Scientist: Our target is the CRISPR-associated endoribonuclease Cas2, from the Terrabacteria group. The site combines strands with neighbouring helices and loops, and we start from a 72-residue minibinder.

Target: MSYRYMRLMIFYDLPFDSKENVRHYNKFRNNLFKEGFHMIQYSIYCKLCYNKESVDFVIKRINKFLPKMGNVRFLTVTEKQYQNIQIVVGKKSDKELLINDRRLIEL

Starting binder: MSLVEKLKELLKKMGFDLEELGVDDSDVQSAVERAERNVKRMEKYFGEELSEAQALMSALFYFLDFLAKKSQ

Folding the sequences together gives this model.
């Protein structure tokens, strides 16, 4: 039985060079929000999962709505690894992330 | 600190031994350059300058692409 929380991180790599690509980006992002992900940077999302098994189930669900355009990358890290990422990278405040997400919606 | 140096620090903190993996500075720099191009595309779309955090996070994922191909 595993009690170690994991962070599932997703990077959606899409060149923002057409209205169709923007639609693919917005569609995938909205589906990730429905799955309980939060945006930490543009095109980069994170979900806190109970354990590795939970991550596997989430990935299976995401595989059902993968976009046809662009590349989706998964990274699973422990909470300690995630904290180390935040130290090196620096944190955005929750308000900053929310403001940026609203700007995307106003296309 | 440069993005290359920061990405190397991040990779080490995540548990990667770059020397054992056969990774040199040019490999890390390539991921950073790819991330910088990605950031420029996003800045054009969003109409704003994006942070170093954006570039570093993108570079991490591009570097992981490199590692996945290297292991094939």
């Amino acid at each position: 039985m595993s009690y170690r929380y994991m962070r599932l991180m997703i990077f959606y790599d899409l060149p923002f060079d057409s209205k169709e690509n923007v639609r693919h980006y917005n569609k995938f992002r909205n589906n990730l929000f429905k799955e309980g992900f939060h945006m930490i940077q543009y095109s980069i999302y994170c979900k806190l999962c109970y354990n590795k098994e939970s991550v596997d189930f989430v990935i299976k669900r995401i595989n059902k709505f993968l976009p046809k355009m662009g590349n989706v990358r998964f990274l699973t890290v422990t909470e300690k690894q995630y904290q180390n990422i935040q130290i090196v990278v620096g944190k955005k405040s929750d308000k900053e992330l929310l403001i940026n997400d609203r700007r995307l919606i106003e296309l | 600190m440069s993005l290359v140096e920061k990405l190397k620090e991040l990779l080490k903190k995540m548990g990667f031994d770059l020397e054992e993996l056969g990774v040199d500075d040019s490999d890390v720099q390539s991921a950073v350059e790819r991330a910088e191009r990605n950031v420029k595309r996003m800045e054009k779309y969003f109409g704003e300058e994006l942070s170093e955090a954006q570039a570093l996070m993108s570079a991490l994922f591009y570097f992981l692409d490199f590692l996945a191909k290297k292991s094939q």

Colleague: The structures and binding outcomes here are all computed predictions, not measurements. Each trial mutates the best binder so far, which we call the reference.

Scientist: Binder Tyr45, in helix 2, rests against target Phe16 and Val22. Binder Gln54, in helix 3, touches target Gln41 and hydrogen-bonds to the Tyr42 backbone. What is the expected effect of Tyr45Arg with Gln54His?

Colleague: They are expected to diminish binding. Arg45 forms a salt bridge with target Asp13 and His54 keeps the backbone bond, but binder Met42 leaves target Phe16 and Tyr42. That lost packing may outweigh the gains.

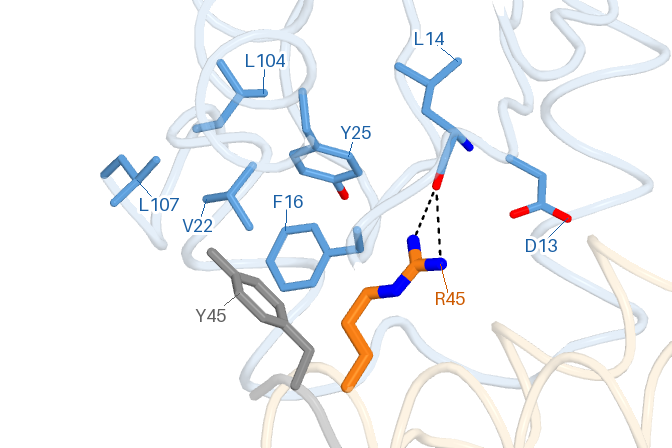
Tyr45Arg near target Asp13 and Phe16, with the old side chain gray, the new one orange and target residues blue. In every panel, a dashed line is a polar contact in that particular model; only those that persist from model to model count as bonds in the text.

Scientist: Binder Phe46 lies against target Phe16 and Tyr42. How does Tyr45Arg with Phe46Met compare with the reference?

Colleague: Binding is likely improved, and both carry forward. Arg45 hydrogen-bonds to the target backbone at Phe16, Leu104 and Glu106, while Met46 touches target Tyr42 and Leu104. Flexible methionine may help arginine reach the target's C-terminal segment.

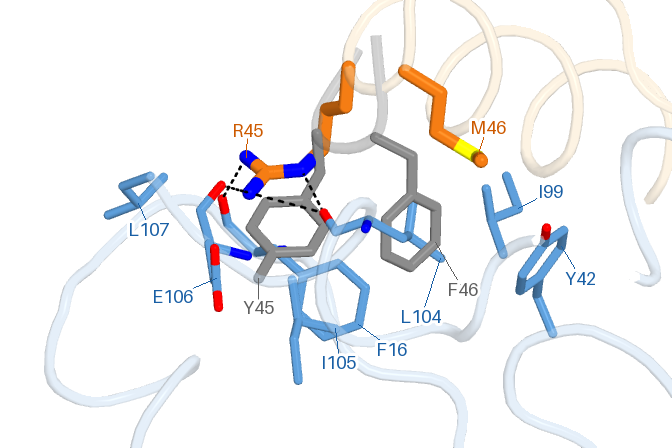
Tyr45Arg and Phe46Met beside target Phe16, Tyr42, Leu104 and Glu106.

Scientist: Binder Asn38 grazes target Asp13, and binder Met57 nestles among target Met9, Gln41, Ile44, Ile85 and Val89. What happens with Asn38Ser and Met57Glu?

Colleague: Predicted binding gets much weaker, and the binder cannot be placed reliably. Burying a charge among mostly hydrophobic neighbours is a plausible cause.

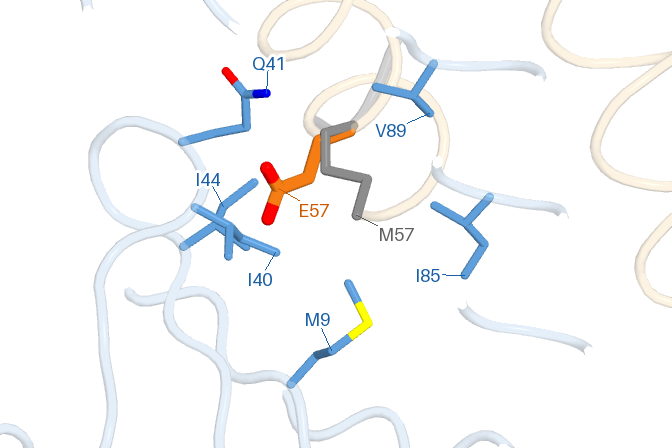
Met57Glu laid onto the earlier pose, among target Met9, Ile44, Ile85 and Val89.

Scientist: Binder Arg41 brushes target Pro15, and binder Asp65 forms a salt bridge with target Arg73. Is Arg41Lys with Asp65Trp favourable or unfavourable?

Colleague: Strongly unfavourable, as modelled. Lys41 pairs with target Glu106, and Trp65 meets target Phe11, Asp13, Arg73 and Leu107. The pose shifts and helix 1 loses contacts, perhaps to accommodate the bulky ring.

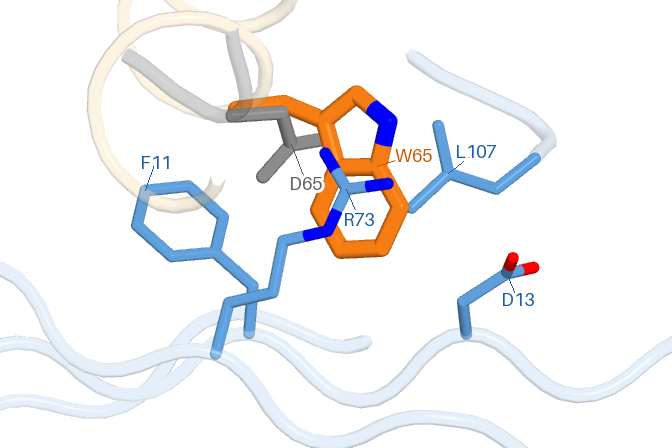
Asp65Trp near target Phe11 and Arg73, with the old binder laid onto the new pose.

Scientist: Binder Arg45 holds the target backbone, while binder Phe61 covers target Met9, Phe11, Ile44, Arg73 and Leu75. Summarise the consequence of Arg45Met with Phe61Ser.

Colleague: Greatly reduced predicted binding. In a shifted pose, Met45 touches only target Phe16, and Ser61 only target Phe11. Both the lost hydrogen bonds and the lost aromatic packing could contribute.

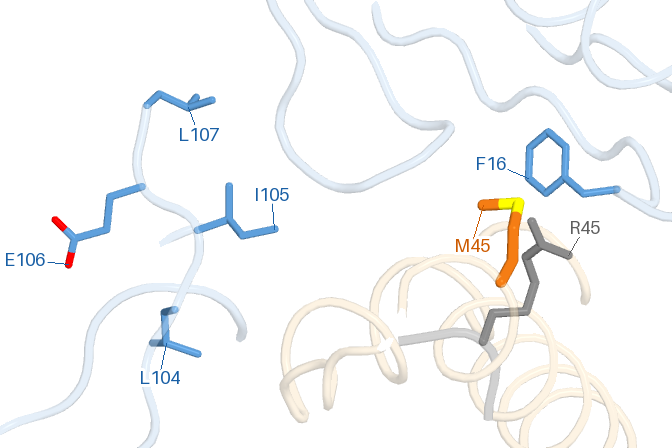
Arg45Met beside target Phe16, Leu104 and Glu106.

Scientist: Binder Leu50, in a loop, and Gln54 both lean on target Tyr42. Where do Leu50Ala and Gln54His leave us relative to the reference?

Colleague: Likely severely impaired, with no dependable pose. Shortening the leucine while replacing the glutamine may loosen the hold on that tyrosine.

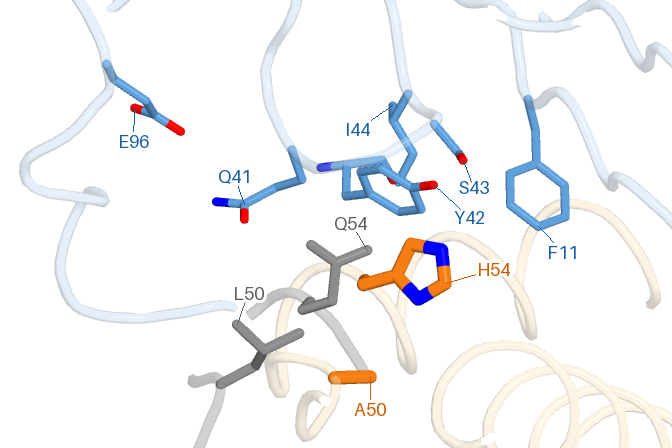
Leu50Ala and Gln54His around target Gln41 and Tyr42.

Scientist: Binder Glu48 forms salt bridges with target Lys95 and Arg103, and binder Arg45 makes its backbone bonds. What should we expect from Arg45Met with Glu48Asp?

Colleague: Diminished binding is expected. Asp48 keeps only the Arg103 bridge. Met45 finds target Phe16, Val22 and Leu107, among others, but its side chain cannot donate hydrogen bonds, which may matter more.

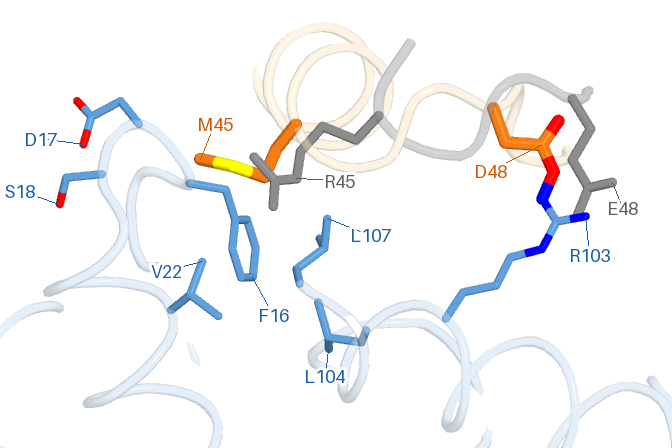
Arg45Met and Glu48Asp with target Phe16, Val22 and Arg103.

Scientist: Binder Lys13, in helix 1, touches target Asn84 and Val88. Binder Arg34 sits near another positive charge, target Arg73. How does Lys13Tyr with Arg34Tyr compare?

Colleague: Likely far poorer than the reference. No trustworthy pose emerges, so contacts cannot explain why.

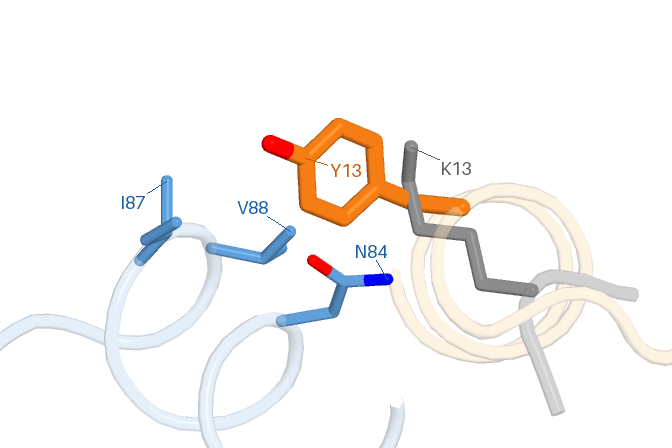
Lys13Tyr beside target Asn84 and Val88.

Scientist: Binder Glu9 rests on target Val88, and binder Arg45 links target Phe16 to the C-terminal segment. What happens if we go with Glu9Arg and Arg45Gly?

Colleague: Modelled binding gets much weaker, and placement is uncertain. Glycine removes the bonding side chain and may also destabilise helix 2.

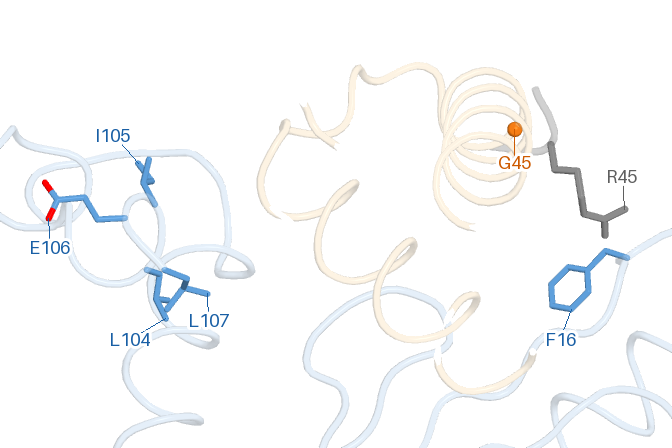
Arg45Gly near target Phe16, Leu104 and Glu106.

Scientist: Binder Lys13 lies along target Asn84 and Val88, and binder Phe61 covers the strands. Is Lys13Gly with Phe61Met favourable or unfavourable?

Colleague: Unfavourable, by prediction. Gly13 hardly reaches the target, and Met61 touches only target Phe11 and Asp13. Methionine perhaps fills this broad patch less well than a ring.

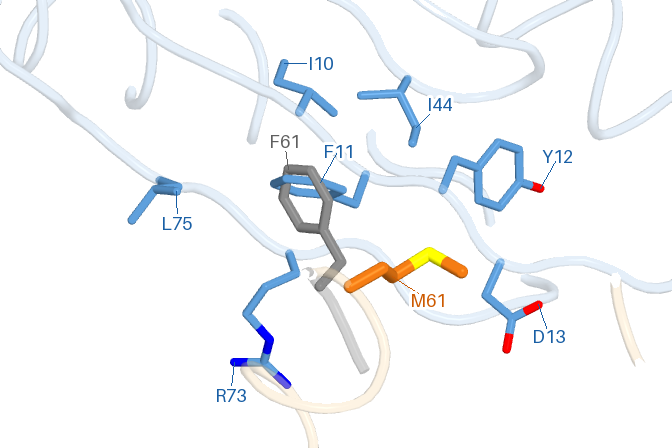
Phe61Met among target Phe11, Asp13, Ile44 and Leu75.

Scientist: Binder Met42 and Arg45 both contact target Leu104. Sum up Met42Asp with Arg45Lys.

Colleague: Sharply reduced computed binding, without a reliable pose. Aspartate probably suits a leucine neighbour poorly, and lysine may not reproduce arginine's spread of hydrogen bonds.

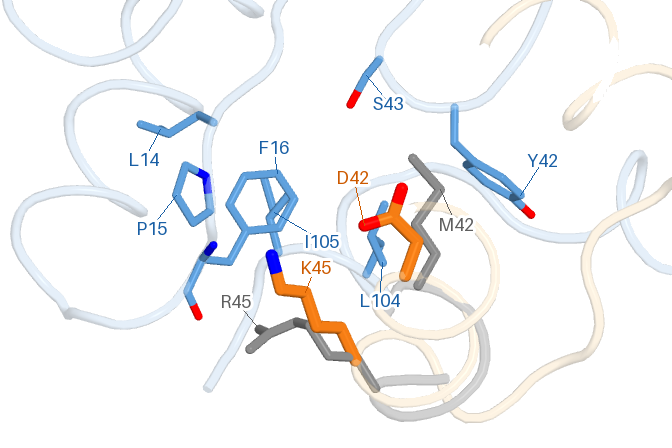
Met42Asp and Arg45Lys laid onto the earlier pose, near target Phe16 and Leu104.

Scientist: Binder Arg41 skims target Pro15, and binder Asp65 pairs with target Arg73. What is the expected effect of Arg41Met with Asp65Gly?

Colleague: They are expected to diminish binding greatly. Met41 makes no lasting contact, and Gly65 scarcely reaches Arg73. The missing salt bridge is a likely contributor, as is glycine's low helix propensity.

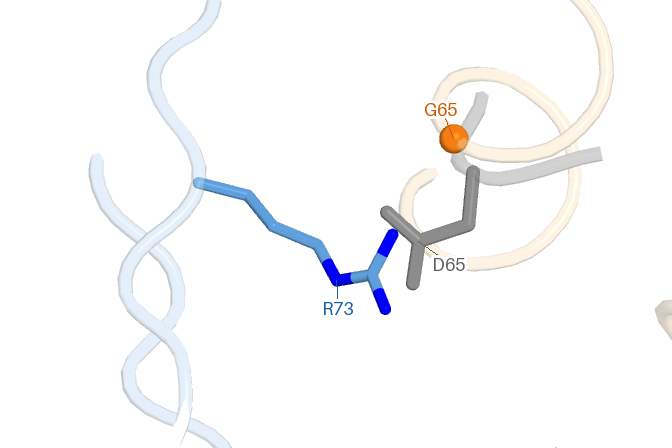
Asp65Gly opposite target Arg73.

Scientist: Binder Leu10 touches target Ile85 and Val88, and binder Leu64 touches target Leu75. How does Leu10Ile with Leu64Phe compare with the reference?

Colleague: Likely improved, so both are kept. Ile10 retains Val88, Phe64 retains Leu75, and binder Lys6, Lys13 and Met14 gain contacts with target Val88, Asn84 and Gln81, respectively. Helix 1 may sit better, although other contacts are lost and neither mutation is isolated.

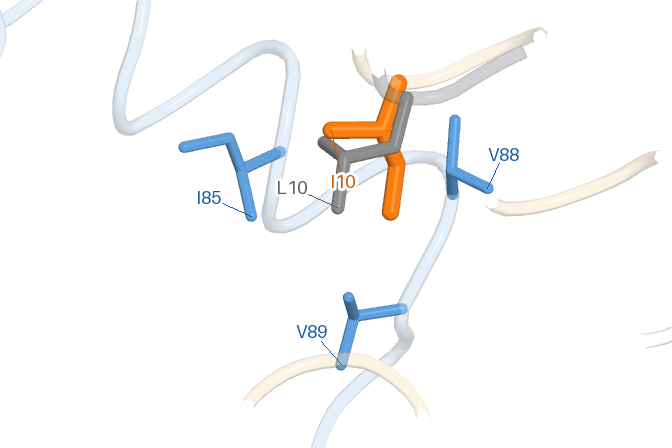
Leu10Ile beside target Ile85, Val88 and Val89.

Scientist: Binder Lys13 contacts target Asn84 and Val88, while binder Met57 now meets target Met9, Gln41 and Val89. What happens with Lys13Arg and Met57Leu?

Colleague: Predicted binding is roughly unchanged, and the reference stays. Arg13 keeps the backbone hydrogen bond to Asn84, and Leu57 touches target Ile40 and Val89. Conserving charge and hydrophobicity probably makes the pair tolerable.

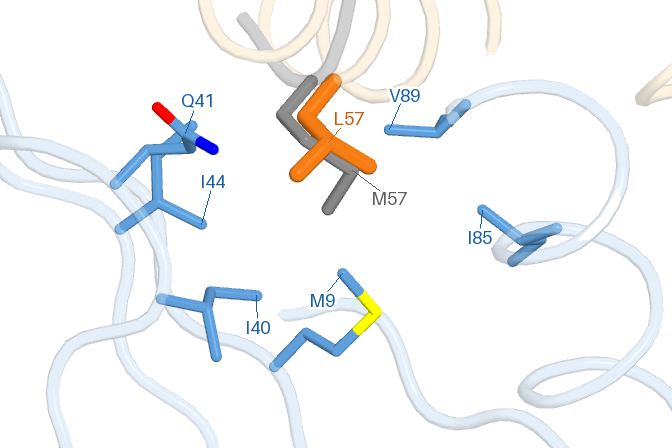
Met57Leu among target Met9, Ile40, Gln41 and Val89.

Scientist: In this reference, binder loop residues Glu48 and Ser51 only graze target Tyr42 and Gln41, respectively. Is Glu48Ile with Ser51Gly favourable or unfavourable?

Colleague: Favourable in the prediction, and both carry forward. Ile48 settles against target Asn100 and Arg103, and binder Asn38 gains a hydrogen bond to target Asp13. Gly51 has no steady contact. Added packing, an easier loop turn, or both could be responsible.

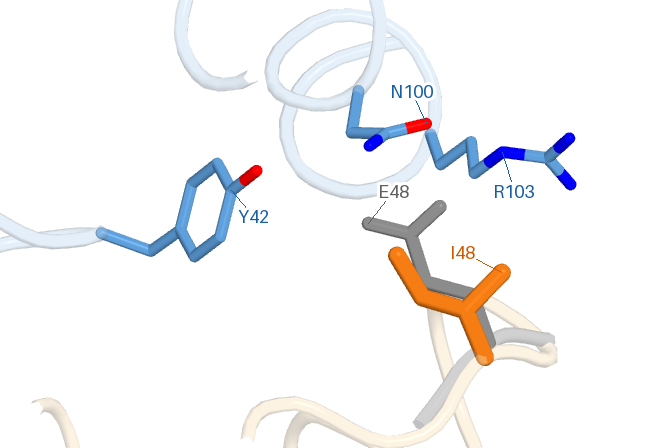
Glu48Ile with target Tyr42, Asn100 and Arg103.

Scientist: Binder Arg34 remains near target Arg73, and binder Met57 against target Met9, Gln41 and Val89. Summarise Arg34Tyr with Met57Leu.

Colleague: Greatly reduced binding is predicted. Tyr34 finds no stable partner, Leu57 lacks the Met9 contact, and hydrogen bonds to target Asp13 and Leu104 disappear. Since Met57Leu is tolerated alongside Lys13Arg, suspicion falls on Arg34Tyr, though the references differ.

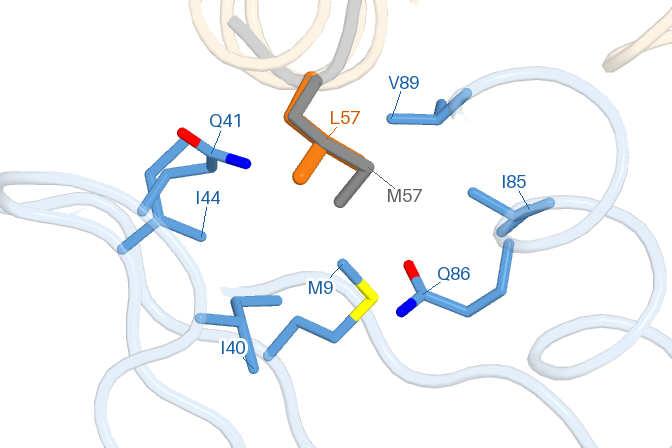
Met57Leu near target Met9, Gln41 and Val89.

Scientist: Binder Phe61 spans target Met9, Ile10, Phe11, Ile44, Arg73 and Leu75, and binder Asp65 bridges to that arginine. What do you expect from Phe61Val with Asp65Glu?

Colleague: I expect much weaker binding. Glu65 preserves the salt bridge, but Val61 reaches only target Phe11 and Arg73, suggesting that the lost ring is the larger problem.

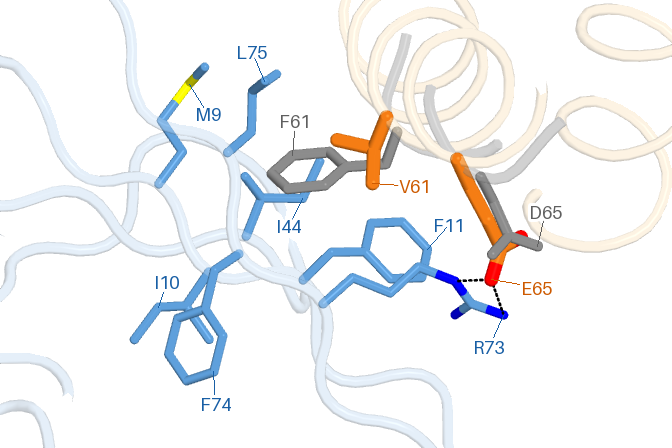
Phe61Val and Asp65Glu against target Phe11, Arg73 and Leu75.

Scientist: Which design is best overall?

Colleague: The one carrying Leu10Ile, Tyr45Arg, Phe46Met, Glu48Ile, Ser51Gly and Leu64Phe. Its predicted binding is far better than the starting binder's, and its interface is confidently modelled.

Final binder: MSLVEKLKEILKKMGFDLEELGVDDSDVQSAVERAERNVKRMEKRMGIELGEAQALMSALFYFFDFLAKKSQ

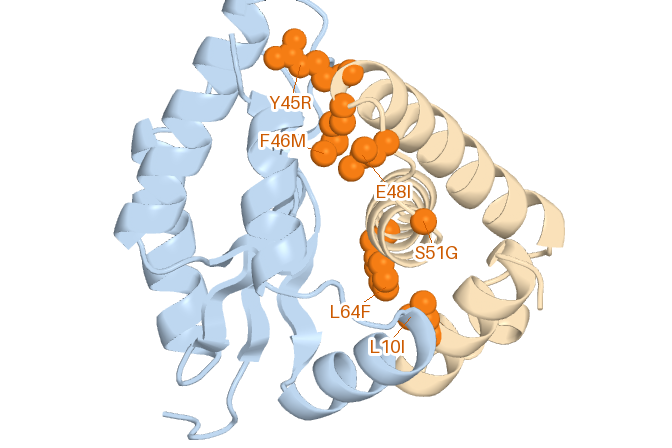
The final complex, with the target pale blue, the binder pale orange and the mutated side chains as orange spheres.

Scientist: So what does this target want from a binder?

Colleague: The predictions favour a hydrophobic face on helix 3, laid across the target's strands. Binder Phe61 supplies the central ring, supported by Phe64 and by methionine, or perhaps leucine, at 57. Nearby, binder Asp65 pairs with target Arg73, and binder Asn38 and Tyr62 hydrogen-bond to target Asp13.

They also favour binder Arg45 bonding to the target's C-terminal backbone, flanked by nonpolar Met42, Met46 and Ile48. Binder Leu50 and Gln54 hold target Tyr42, while binder Ile10, Lys13 and Met14 line the target helix from Gln81 to Val88.

They disfavour acidic residues at binder positions 42 and 57, smaller side chains at 61, replacing Arg45, glycine or tryptophan at 65, histidine at 54 and tyrosine at 34. Because the mutations come in pairs, each of these single-position preferences remains an inference.